# Reading a Nanobody Interface: A Study Guide to SFRICE_008027

## The phenylalanine strand and its surroundings

A phenylalanine on a target strand faces the binder here, and two glutamates follow it along the same strand. A good partner must therefore satisfy an aromatic surface and negative charge side by side. The target is SFRICE_008027, from Caligidae, and the sequence shown may be one domain of it. The binder is a nanobody. All structures and rankings here are computed: they express predicted interface quality, and no experiment stands behind them.

Target sequence: MKLNANTKILGSRISLVPYVDAHVPTYHEWMKDPEILELTGSEPLTLEEEYEMVSTWRDSEDKLTFIVLEGDRLIGDTNVYFGPDADFRFGEVEIMIAERTARRKGYGWEAMHLMITYVLQAFPRLQYLVAKIKAYNAPSIAMFEKMGFREAERSEVFMKLP

Starting nanobody: QVQLVESGGGSVQAGGSLRLSCAASGVIGDLDNMGWFRQAPGKQREFVAAISSGVDLAYYADSVKGRFTITRDNAKNTMYLQMDSLKPEDTAVYYCNAENRGRHKPSDDYWGQGTQVTVSS

Modelled complex:
Amino acid sequence: MKLNANTKILGSRISLVPYVDAHVPTYHEWMKDPEILELTGSEPLTLEEEYEMVSTWRDSEDKLTFIVLEGDRLIGDTNVYFGPDADFRFGEVEIMIAERTARRKGYGWEAMHLMITYVLQAFPRLQYLVAKIKAYNAPSIAMFEKMGFREAERSEVFMKLP
Amino acid sequence: QVQLVESGGGSVQAGGSLRLSCAASGVIGDLDNMGWFRQAPGKQREFVAAISSGVDLAYYADSVKGRFTITRDNAKNTMYLQMDSLKPEDTAVYYCNAENRGRHKPSDDYWGQGTQVTVSS
């Protein structure tokens, strides 16, 4: 989306910044890892296609993307997909901490808090937020419950914010 | 790869009901969202209703909320739109839509050919 093109969100240990061309070489290296591709349901792209994807996501009317920084270090991304509704009644939140040395430090939780706070303020008609969480990930389930999410389905845990 | 086929369109008097169906066939991956759009002559295509995969969360345009109900039968890969209390302003071509979104892959956006709904006063 173009909405956040000039937006930086400062957290205590991480920040959220717009996804731009300068980030593509690092993002492309993350997407060479077969584990990341499998866990995210992603396909490898050429470097040229990766640069095109930045523009596609910027120009999208239904996908909002931030890169997650630890200081100046790119560590992952977070997204909201709003679906086809022009009034933004629905959103699906996504988080990836791609740098292995940045995992298990609470950065995913902080990034998600910052994103949810931002979209609830920016989209006042938002009625539903959905997160898709593996059933064995009890800490993530508990965090989303404390944020007001409720479990909707058990096959993999799908959670929504009423 | 994916084909969407609408059915159930037709003519009805105001206050009547119709049920639209959208059957998905072909190489069906993880379709994330399915929905209905409509386009009246000389107007832009507008959102009607959608249903999110995995949670069966339905949401609606304000103009149809309380009159239309979207449901999904995953075993048949079919989506339904029950349209009750139809009004002349509901007259349009109705399009089925489905998305196959991955976090990091080309977006696939599939559309049916449309089915005509005509509501006479």
């Amino acid at each position: 989306m173009k909405l956040n093109a000039n937006t930086k969100i400062l957290g205590s240990r991480i920040s959220l910044v717009p996804y731009v061309d300068a980030h593509v070489p690092t993002y492309h290296e993350w997407m060479k890892d077969p584990e990341i591709l499998e866990l995210t349901g992603s396909e490898p792209l050429t470097l040229e296609e990766e640069y095109e994807m930045v523009s596609t996501w910027r120009d999208s009317e239904d996908k909002l993307t931030f890169i997650v920084l630890e200081g100046d270090r790119l560590i992952g991304d977070t997204n909201v997909y709003f679906g086809p509704d022009a009034d933004f009644r629905f959103g699906e939140v996504e988080i990836m901490i791609a740098e292995r040395t940045a995992r298990r430090k609470g950065y995913g939780w902080e990034a998600m808090h910052l994103m949810i706070t931002y979209v609830l303020q920016a989209f006042p008609r938002l009625q539903y937020l959905v997160a898709k969480i593996k059933a064995y990930n009890a800490p993530s389930i508990a965090m989303f419950e404390k944020m007001g999410f409720r479990e909707a389905e058990r096959s993999e845990v799908f959670m929504k914010l009423p | 790869q994916v084909q969407l086929v609408e059915s159930g369109g037709g003519s009805v008097q105001a206050g009547g009901s119709l049920r639209l169906s959208c059957a998905a066939s072909g190489v069906i991956g993880d379709l994330d969202n399915m929905g209905w759009f409509r386009q009246a002559p000389g107007k832009q295509r507008e959102f009607v209703a959608a249903i999110s995969s995995g949670v069966d969360l339905a949401y609606y345009a304000d103009s149809v909320k309380g009159r239309f109900t979207i449901t999904r039968d995953n075993a048949k890969n079919t989506m339904y739109l029950q349209m009750d209390s139809l009004k002349p302003e509901d007259t349009a071509v109705y399009y089925c839509n489905a998305e196959n979104r991955g976090r990091h892959k080309p977006s696939d956006d599939y559309w049916g050919q449309g089915t005509q709904v005509t509501v006479s006063s």

Numbering runs sequentially along each chain, not by an antibody scheme. The phenylalanine is the target's Phe90, and the glutamates are Glu92 and Glu94. In the starting design, the binder's Ser52 and Leu57 (CDR2) pack against Phe90. From CDR3, the binder's His104 sits among the target's Tyr27, Met31, Leu45 and Met53, while the binder's Lys105 lies against the target's Glu43. The binder's framework Asp62 pairs with the target's Arg89.

## CDR2 on the strand, CDR3 in the greasy patch

What happens when a CDR2 serine becomes tyrosine and a CDR3 lysine becomes arginine, as S52Y/K105R?

Result: S52Y/K105R is predicted to boost binding, and both mutations carry forward. Ser52 touches only the target's Phe90. Tyr52 packs on Phe90, Val130 and Phe158 and hydrogen-bonds to Glu92. Arg105 forms a salt bridge with the target's Glu43, where Lys105 merely packed. A large aromatic side chain with a polar hydroxyl plausibly suits this mixed surface, though the variant does not separate the two mutations.

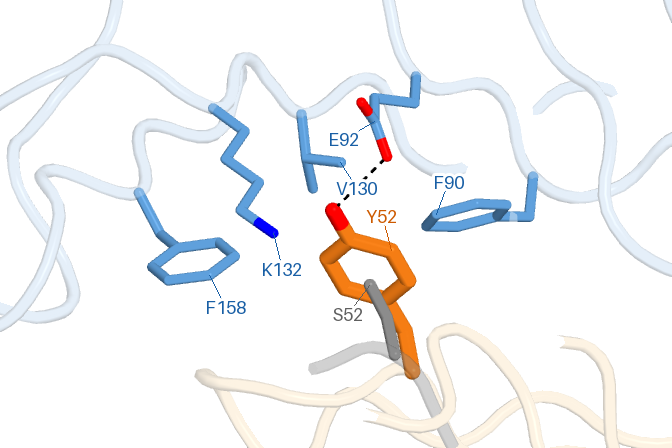
S52Y with the target's Phe90, Glu92, Val130, Lys132 and Phe158; the old side chain is gray, the new one orange and the target's residues blue. Throughout, dashed lines are the polar contacts of just the one model drawn; the text counts only contacts that most of the models share.

How does the best design so far respond to L57I/H104L, one mutation in CDR2 and one in CDR3?

Result: L57I/H104L ranks higher in the predictions, so both mutations are kept. Ile57 packs on the target's Phe90 as well as Tyr128, which Leu57 already touched. Leu104 gives up His104's contacts with Tyr27 and Glu50 but keeps Met31, Ser42, Leu45 and Trp57, and its backbone hydrogen-bonds to Trp57. An inference is that a nonpolar side chain suits this largely hydrophobic patch better than histidine does.

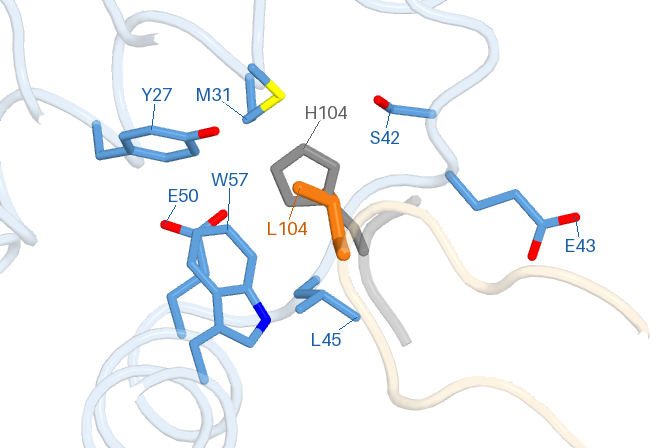
H104L with the target's Tyr27, Met31, Ser42, Glu43, Leu45, Glu50 and Trp57.

Consider D30E/Y52R/L104F, which touches all three CDRs. Does it improve on the best design so far?

Result: D30E/Y52R/L104F brings a large predicted loss, and none of it is kept. Arg52 forms a salt bridge with the target's Glu92 but loses Val130 and Phe158 and sits near the like-charged Lys132. Phe104 keeps Leu45 and gains Met53, while Met31, Ser42, Trp57 and the backbone hydrogen bond go. Glu30 pairs with the target's Lys132 but lies near Glu156, another acid. The new charge pairs probably do not repay the lost packing; the share of each mutation is unknown.

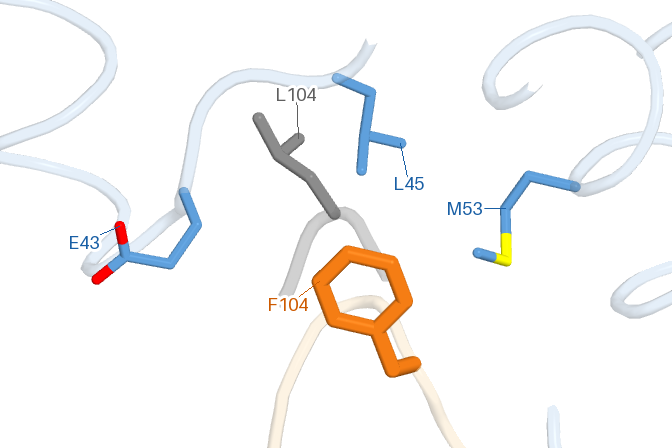
L104F with the target's Glu43, Leu45 and Met53, the old binder laid onto the new pose.

## CDR3 against the acidic strand

What does A58T/R101Y do, with a small polar residue entering CDR2 and tyrosine replacing a CDR3 arginine?

Result: A58T/R101Y ranks far lower, and the best design so far stands. Position 58 barely meets the target's Tyr128 before or after. Arg101 packs on the target's Tyr81 and forms a salt bridge with Glu92; Tyr101 packs on both but carries no charge to pair with the acid. That loss may matter, although the backbone hydrogen bond from the binder's Leu104 to Trp57 disappears too.

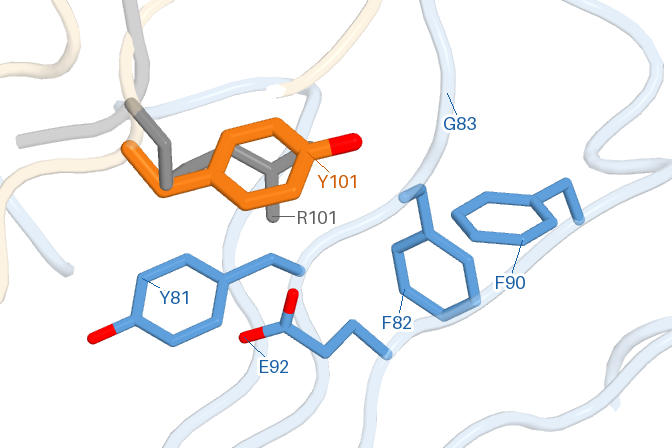
R101Y with the target's Tyr81, Phe82, Gly83, Phe90 and Glu92.

Now take I57T/R103Q/P106R, which makes CDR2 more polar and moves a positive charge within CDR3. Better or worse?

Result: with I57T/R103Q/P106R, predicted affinity decreases greatly, and the variant is dropped. Thr57 loses the target's Phe90. Gln103 turns to the target's Glu43, giving up Arg103's salt bridges with Glu92 and Glu94 and its backbone hydrogen bonds to Lys63 and Tyr81. Arg106 keeps Met53 but not Thr56. Removing a positive charge from beside two glutamates is a likely contributor, but three mutations change together.

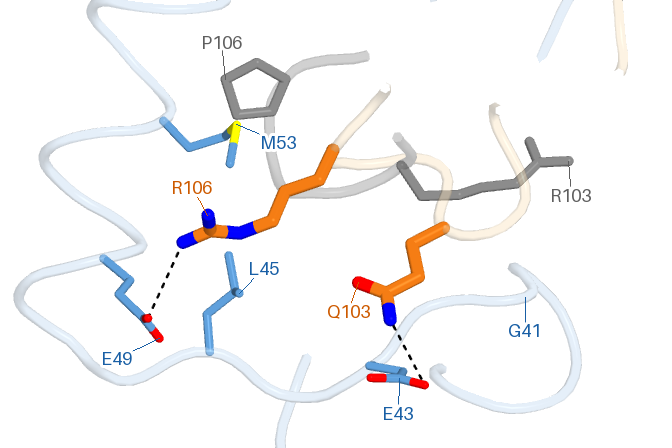
R103Q and P106R with the target's Gly41, Glu43, Leu45, Glu49 and Met53, the old binder laid onto the new pose.

Can CDR3 trade charge for neutral side chains, as in E99T/R101I/R105I?

Result: E99T/R101I/R105I is predicted to diminish binding, and the best design so far is unchanged. Thr99 removes a negative charge that sat near the target's Asp62, which might have been expected to help. Ile101, however, keeps only the target's Tyr81 and loses the salt bridge with Glu92. Position 105 has only faint contacts either way. The lost charge pair fits the result without proving the cause.

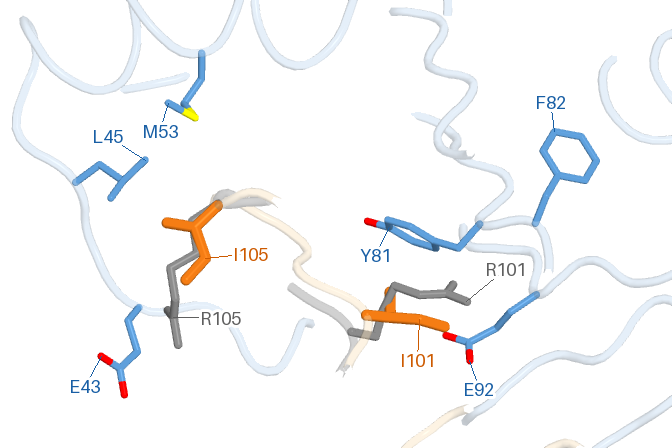
R101I and R105I with the target's Glu43, Leu45, Met53, Tyr81, Phe82 and Glu92.

## CDR1 beside the proline loop

What follows from N33H/A58T/N100R, with one mutation in each CDR?

Result: N33H/A58T/N100R ranks higher in the predictions, and all three mutations join the best design so far. Asn33 packs on the target's Pro84; His33 packs on Pro84 and Phe90. Thr58 still barely meets the target's Tyr128, and residue 100 has no steady target contact before or after. Histidine's aromatic ring may suit the proline and phenylalanine, but the contacts cannot exclude a contribution from the other two mutations.

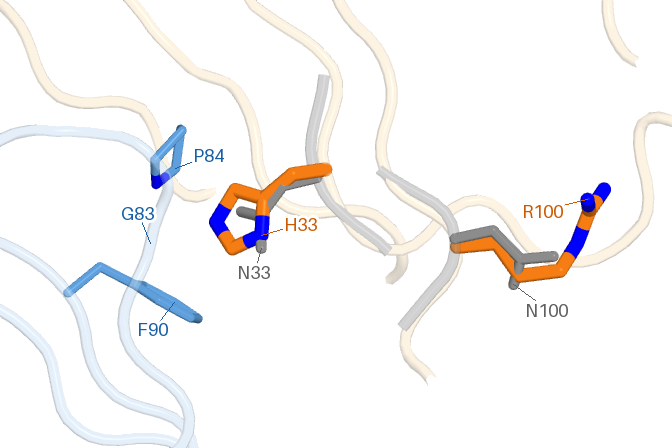
N33H and N100R with the target's Gly83, Pro84 and Phe90.

If one ring works at position 33, does another? The variant is H33F/R103N, which also changes CDR3.

Result: H33F/R103N ranks lower, so His33 and Arg103 stay. Phe33 keeps the target's Pro84 and Phe90 and adds Gly83. Asn103 hydrogen-bonds to the backbone of Thr40, and its own backbone bonds to Lys63 and Tyr81, but the salt bridges with Glu92 and Glu94 vanish. Asparagine's lack of charge is a plausible reason for the drop; the effect of phenylalanine remains unresolved.

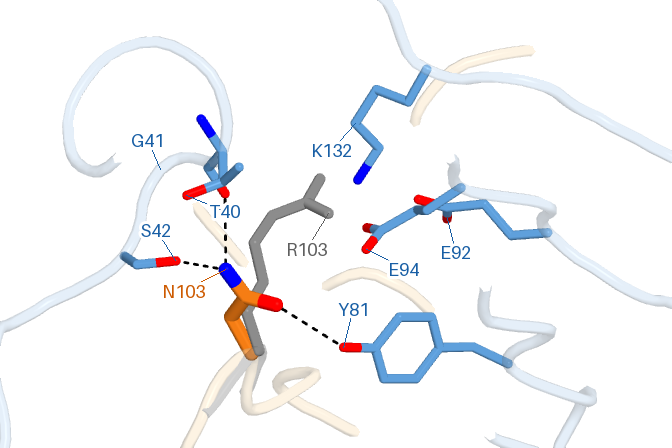
R103N with the target's Thr40, Gly41, Ser42, Tyr81, Glu92, Glu94 and Lys132.

What does H33N/L104R do, restoring asparagine in CDR1 and placing a charge at the CDR3 tip?

Result: H33N/L104R is a large predicted loss, and neither mutation is adopted. Asn33 barely reaches the target's Pro84 and Phe90. Arg104 gains a salt bridge with Glu50 and a hydrogen bond to the backbone of Glu43, but loses Tyr27, Ser42 and the backbone bond to Trp57. The binder's Arg105 also loses its salt bridge with Glu49. A charged side chain is probably a poor match for the greasy patch, even with an acid nearby.

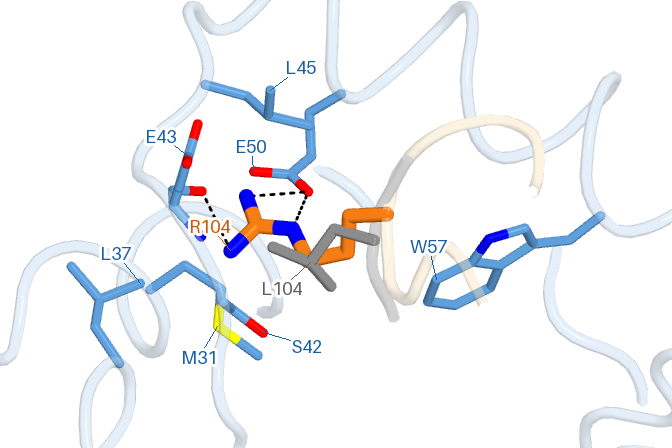
L104R with the target's Met31, Leu37, Ser42, Glu43, Leu45, Glu50 and Trp57.

## The CDR2 edge and the neighboring strands

Does a larger ring help at the edge of CDR2? The variant is Y59W/R103Q.

Result: Y59W/R103Q is a predicted loss, and the best design so far remains. Trp59 preserves Tyr59's packing on the target's Pro84, Asp85, Arg89 and Phe90 and adds a hydrogen bond to Asp85. Gln103 keeps the backbone bond to Lys63 but loses Thr40 and both salt bridges with Glu92 and Glu94. The missing charge at position 103 is the likelier reason, by inference.

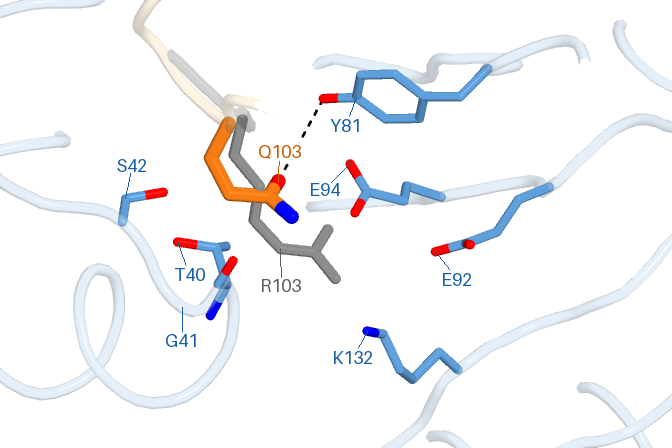
R103Q with the target's Thr40, Gly41, Ser42, Tyr81, Glu92, Glu94 and Lys132.

What if CDR2 changes at two small residues while CDR3 loses an arginine, as A50G/G54L/R103S?

Result: A50G/G54L/R103S ranks far lower and is set aside. Gly50 loses Ala50's packing on the target's Pro84, and Leu54 finds no steady contact. Ser103 retains only the backbone hydrogen bond to Lys63. The binder's Arg101 gains a salt bridge with Glu94, which evidently does not compensate. Losing Arg103's charge may again contribute, alongside the losses around Pro84.

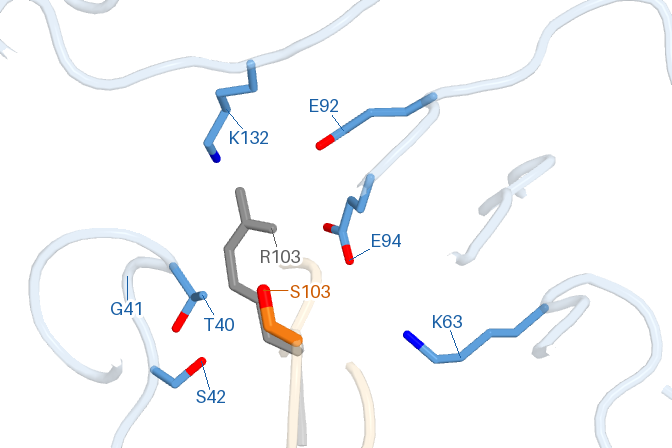
R103S with the target's Thr40, Gly41, Ser42, Lys63, Glu92, Glu94 and Lys132.

How does CDR2 fare when both of its tyrosines become smaller, as Y52N/Y59V?

Result: for Y52N/Y59V, predicted affinity decreases greatly, and both tyrosines remain. Asn52 keeps the target's Phe90 but loses Val130, Phe158 and the hydrogen bond to Glu92. Val59 packs on Arg89 and Tyr128, without Pro84, Asp85 or Phe90. Smaller, nonaromatic side chains probably cover this surface too thinly, though the two losses cannot be weighed separately.

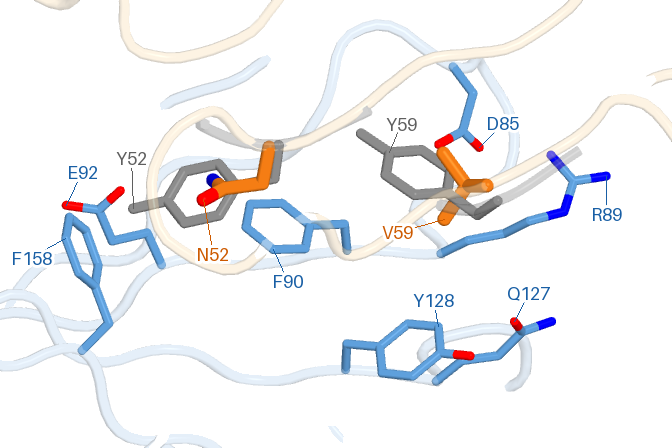
Y59V and Y52N with the target's Asp85, Arg89, Phe90, Glu92, Gln127, Tyr128 and Phe158.

Could a greasy side chain serve at position 52 while CDR3 gains a charge? Try Y52L/G102R.

Result: Y52L/G102R ranks far lower, leaving the best design so far in place. Leu52 still packs on the target's Phe90 and Val130, but loses Phe158 and the hydrogen bond to Glu92. Arg102 gains a salt bridge with Glu43. Leucine's inability to hydrogen-bond through its side chain offers one reason; the arginine in place of glycine may also matter.

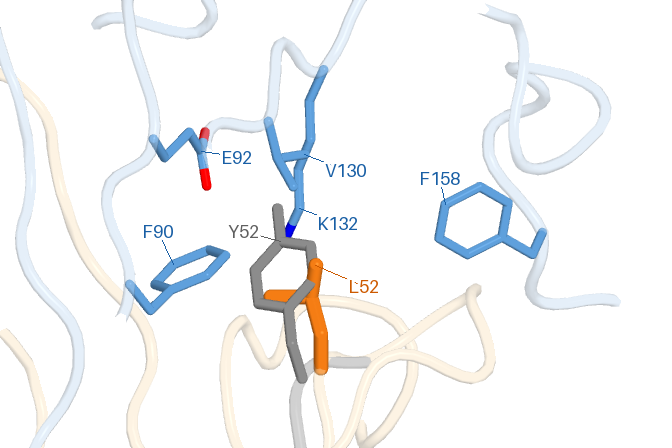
Y52L with the target's Phe90, Glu92, Val130, Lys132 and Phe158.

## Where both loops meet the strands

What does V55L/R101Y do, extending a CDR2 side chain and placing tyrosine in CDR3?

Result: V55L/R101Y is predicted to diminish binding, so neither mutation is kept. Leu55 holds the target's Ala152 and Phe158 and adds Val130. Tyr101 packs on Tyr81 and Glu94 and hydrogen-bonds to Lys63 and Glu94, yet the salt bridge with Glu92 is gone. The lost charge pair may outweigh the new contacts.

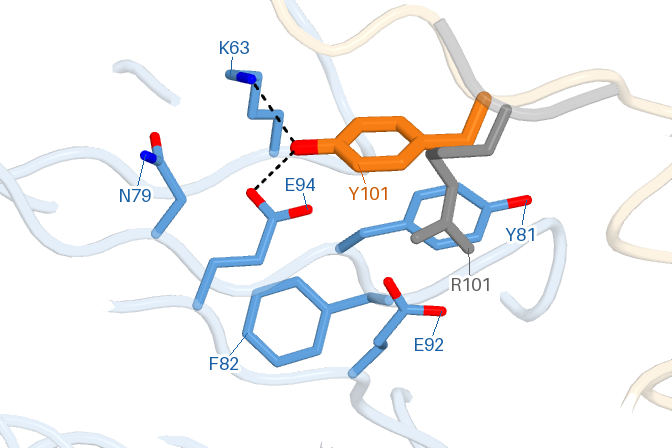
R101Y with the target's Lys63, Asn79, Tyr81, Phe82, Glu92 and Glu94.

Next comes R101Y/L104I, entirely within CDR3. Is isoleucine an adequate stand-in for leucine here?

Result: R101Y/L104I ranks lower, and the best design so far holds. Tyr101 packs on the target's Tyr81 and Glu92 and hydrogen-bonds to the backbone of Phe82, but cannot form the salt bridge. Ile104 keeps Ser42 and Leu45 while losing Tyr27, Met31, Trp57 and the backbone bond. Isoleucine's different shape may fit the patch less well; either mutation could drive the loss.

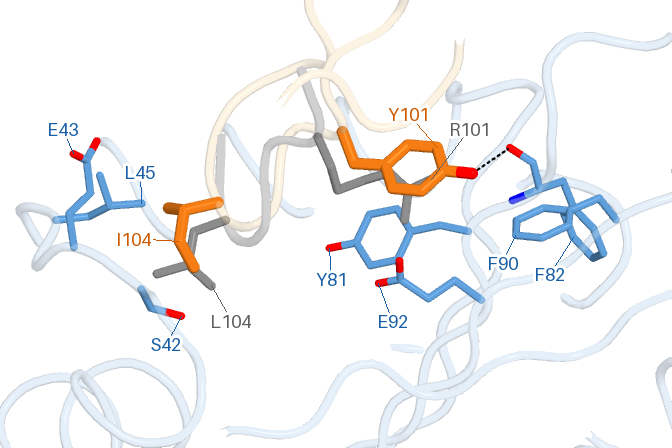
L104I and R101Y with the target's Ser42, Glu43, Leu45, Tyr81, Phe82, Phe90 and Glu92.

What becomes of I57L/Y59R/G102S, with two mutations in CDR2 and one in CDR3?

Result: I57L/Y59R/G102S is a predicted loss, and none of its mutations is retained. Leu57 and Ser102 keep the contacts of the residues they replace. Arg59 gains a salt bridge with the target's Asp85 but loses Pro84, and it packs against Arg89, which carries the same charge. That repulsion is a possible reason, not an isolated one.

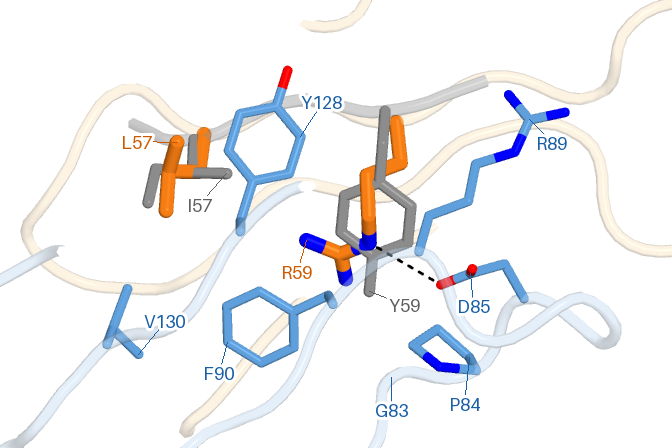
Y59R and I57L with the target's Gly83, Pro84, Asp85, Arg89, Phe90, Tyr128 and Val130.

## The complex as a whole

The overall best is the variant that introduced N33H/A58T/N100R on top of S52Y/K105R and L57I/H104L. It is predicted to rank far above the starting design, with a confidently modelled interface.

Final nanobody: QVQLVESGGGSVQAGGSLRLSCAASGVIGDLDHMGWFRQAPGKQREFVAAIYSGVDITYYADSVKGRFTITRDNAKNTMYLQMDSLKPEDTAVYYCNAERRGRLRPSDDYWGQGTQVTVSS

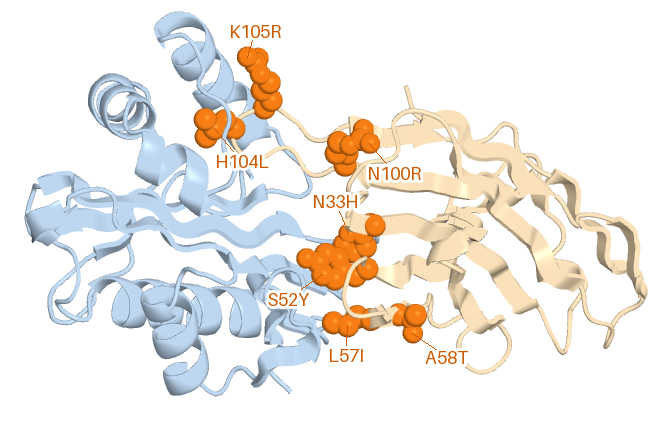
The whole final complex, with the target pale blue, the binder pale orange and the side chains that differ from the start shown as orange spheres.

## What this target wants from a binder

The predictions favor tyrosine at binder position 52, where it combines packing on the target's Phe90, Val130 and Phe158 with a hydrogen bond to Glu92. Arginine, asparagine and leucine all accompany large losses there. Tyrosine is also favored at position 59: tryptophan, valine and arginine each appear in lower-ranked variants.

In CDR3, arginines at 101 and 103 answer the target's Glu92 and Glu94, and every variant replacing either one ranks lower. Position 104 favors leucine among Met31, Leu45 and Trp57; phenylalanine, arginine and isoleucine fare worse in company. Arginine at 105 is favored near the target's Glu43 and Glu49, with weaker support because its contacts vary.

Histidine at 33 and isoleucine at 57 belong to the best design, but the evidence is thinner. Leucine at 57 makes the same listed contacts as isoleucine, so contacts do not explain a preference. Threonine at 58 appears in both a gain and a large loss, and arginine at 100 has no steady contact to explain its value.

The predictions advise against trading broad packing for a single new salt bridge, or stripping positive charge from beside the glutamates. No mutation here is tested alone, so these remain preferences to test, not rules.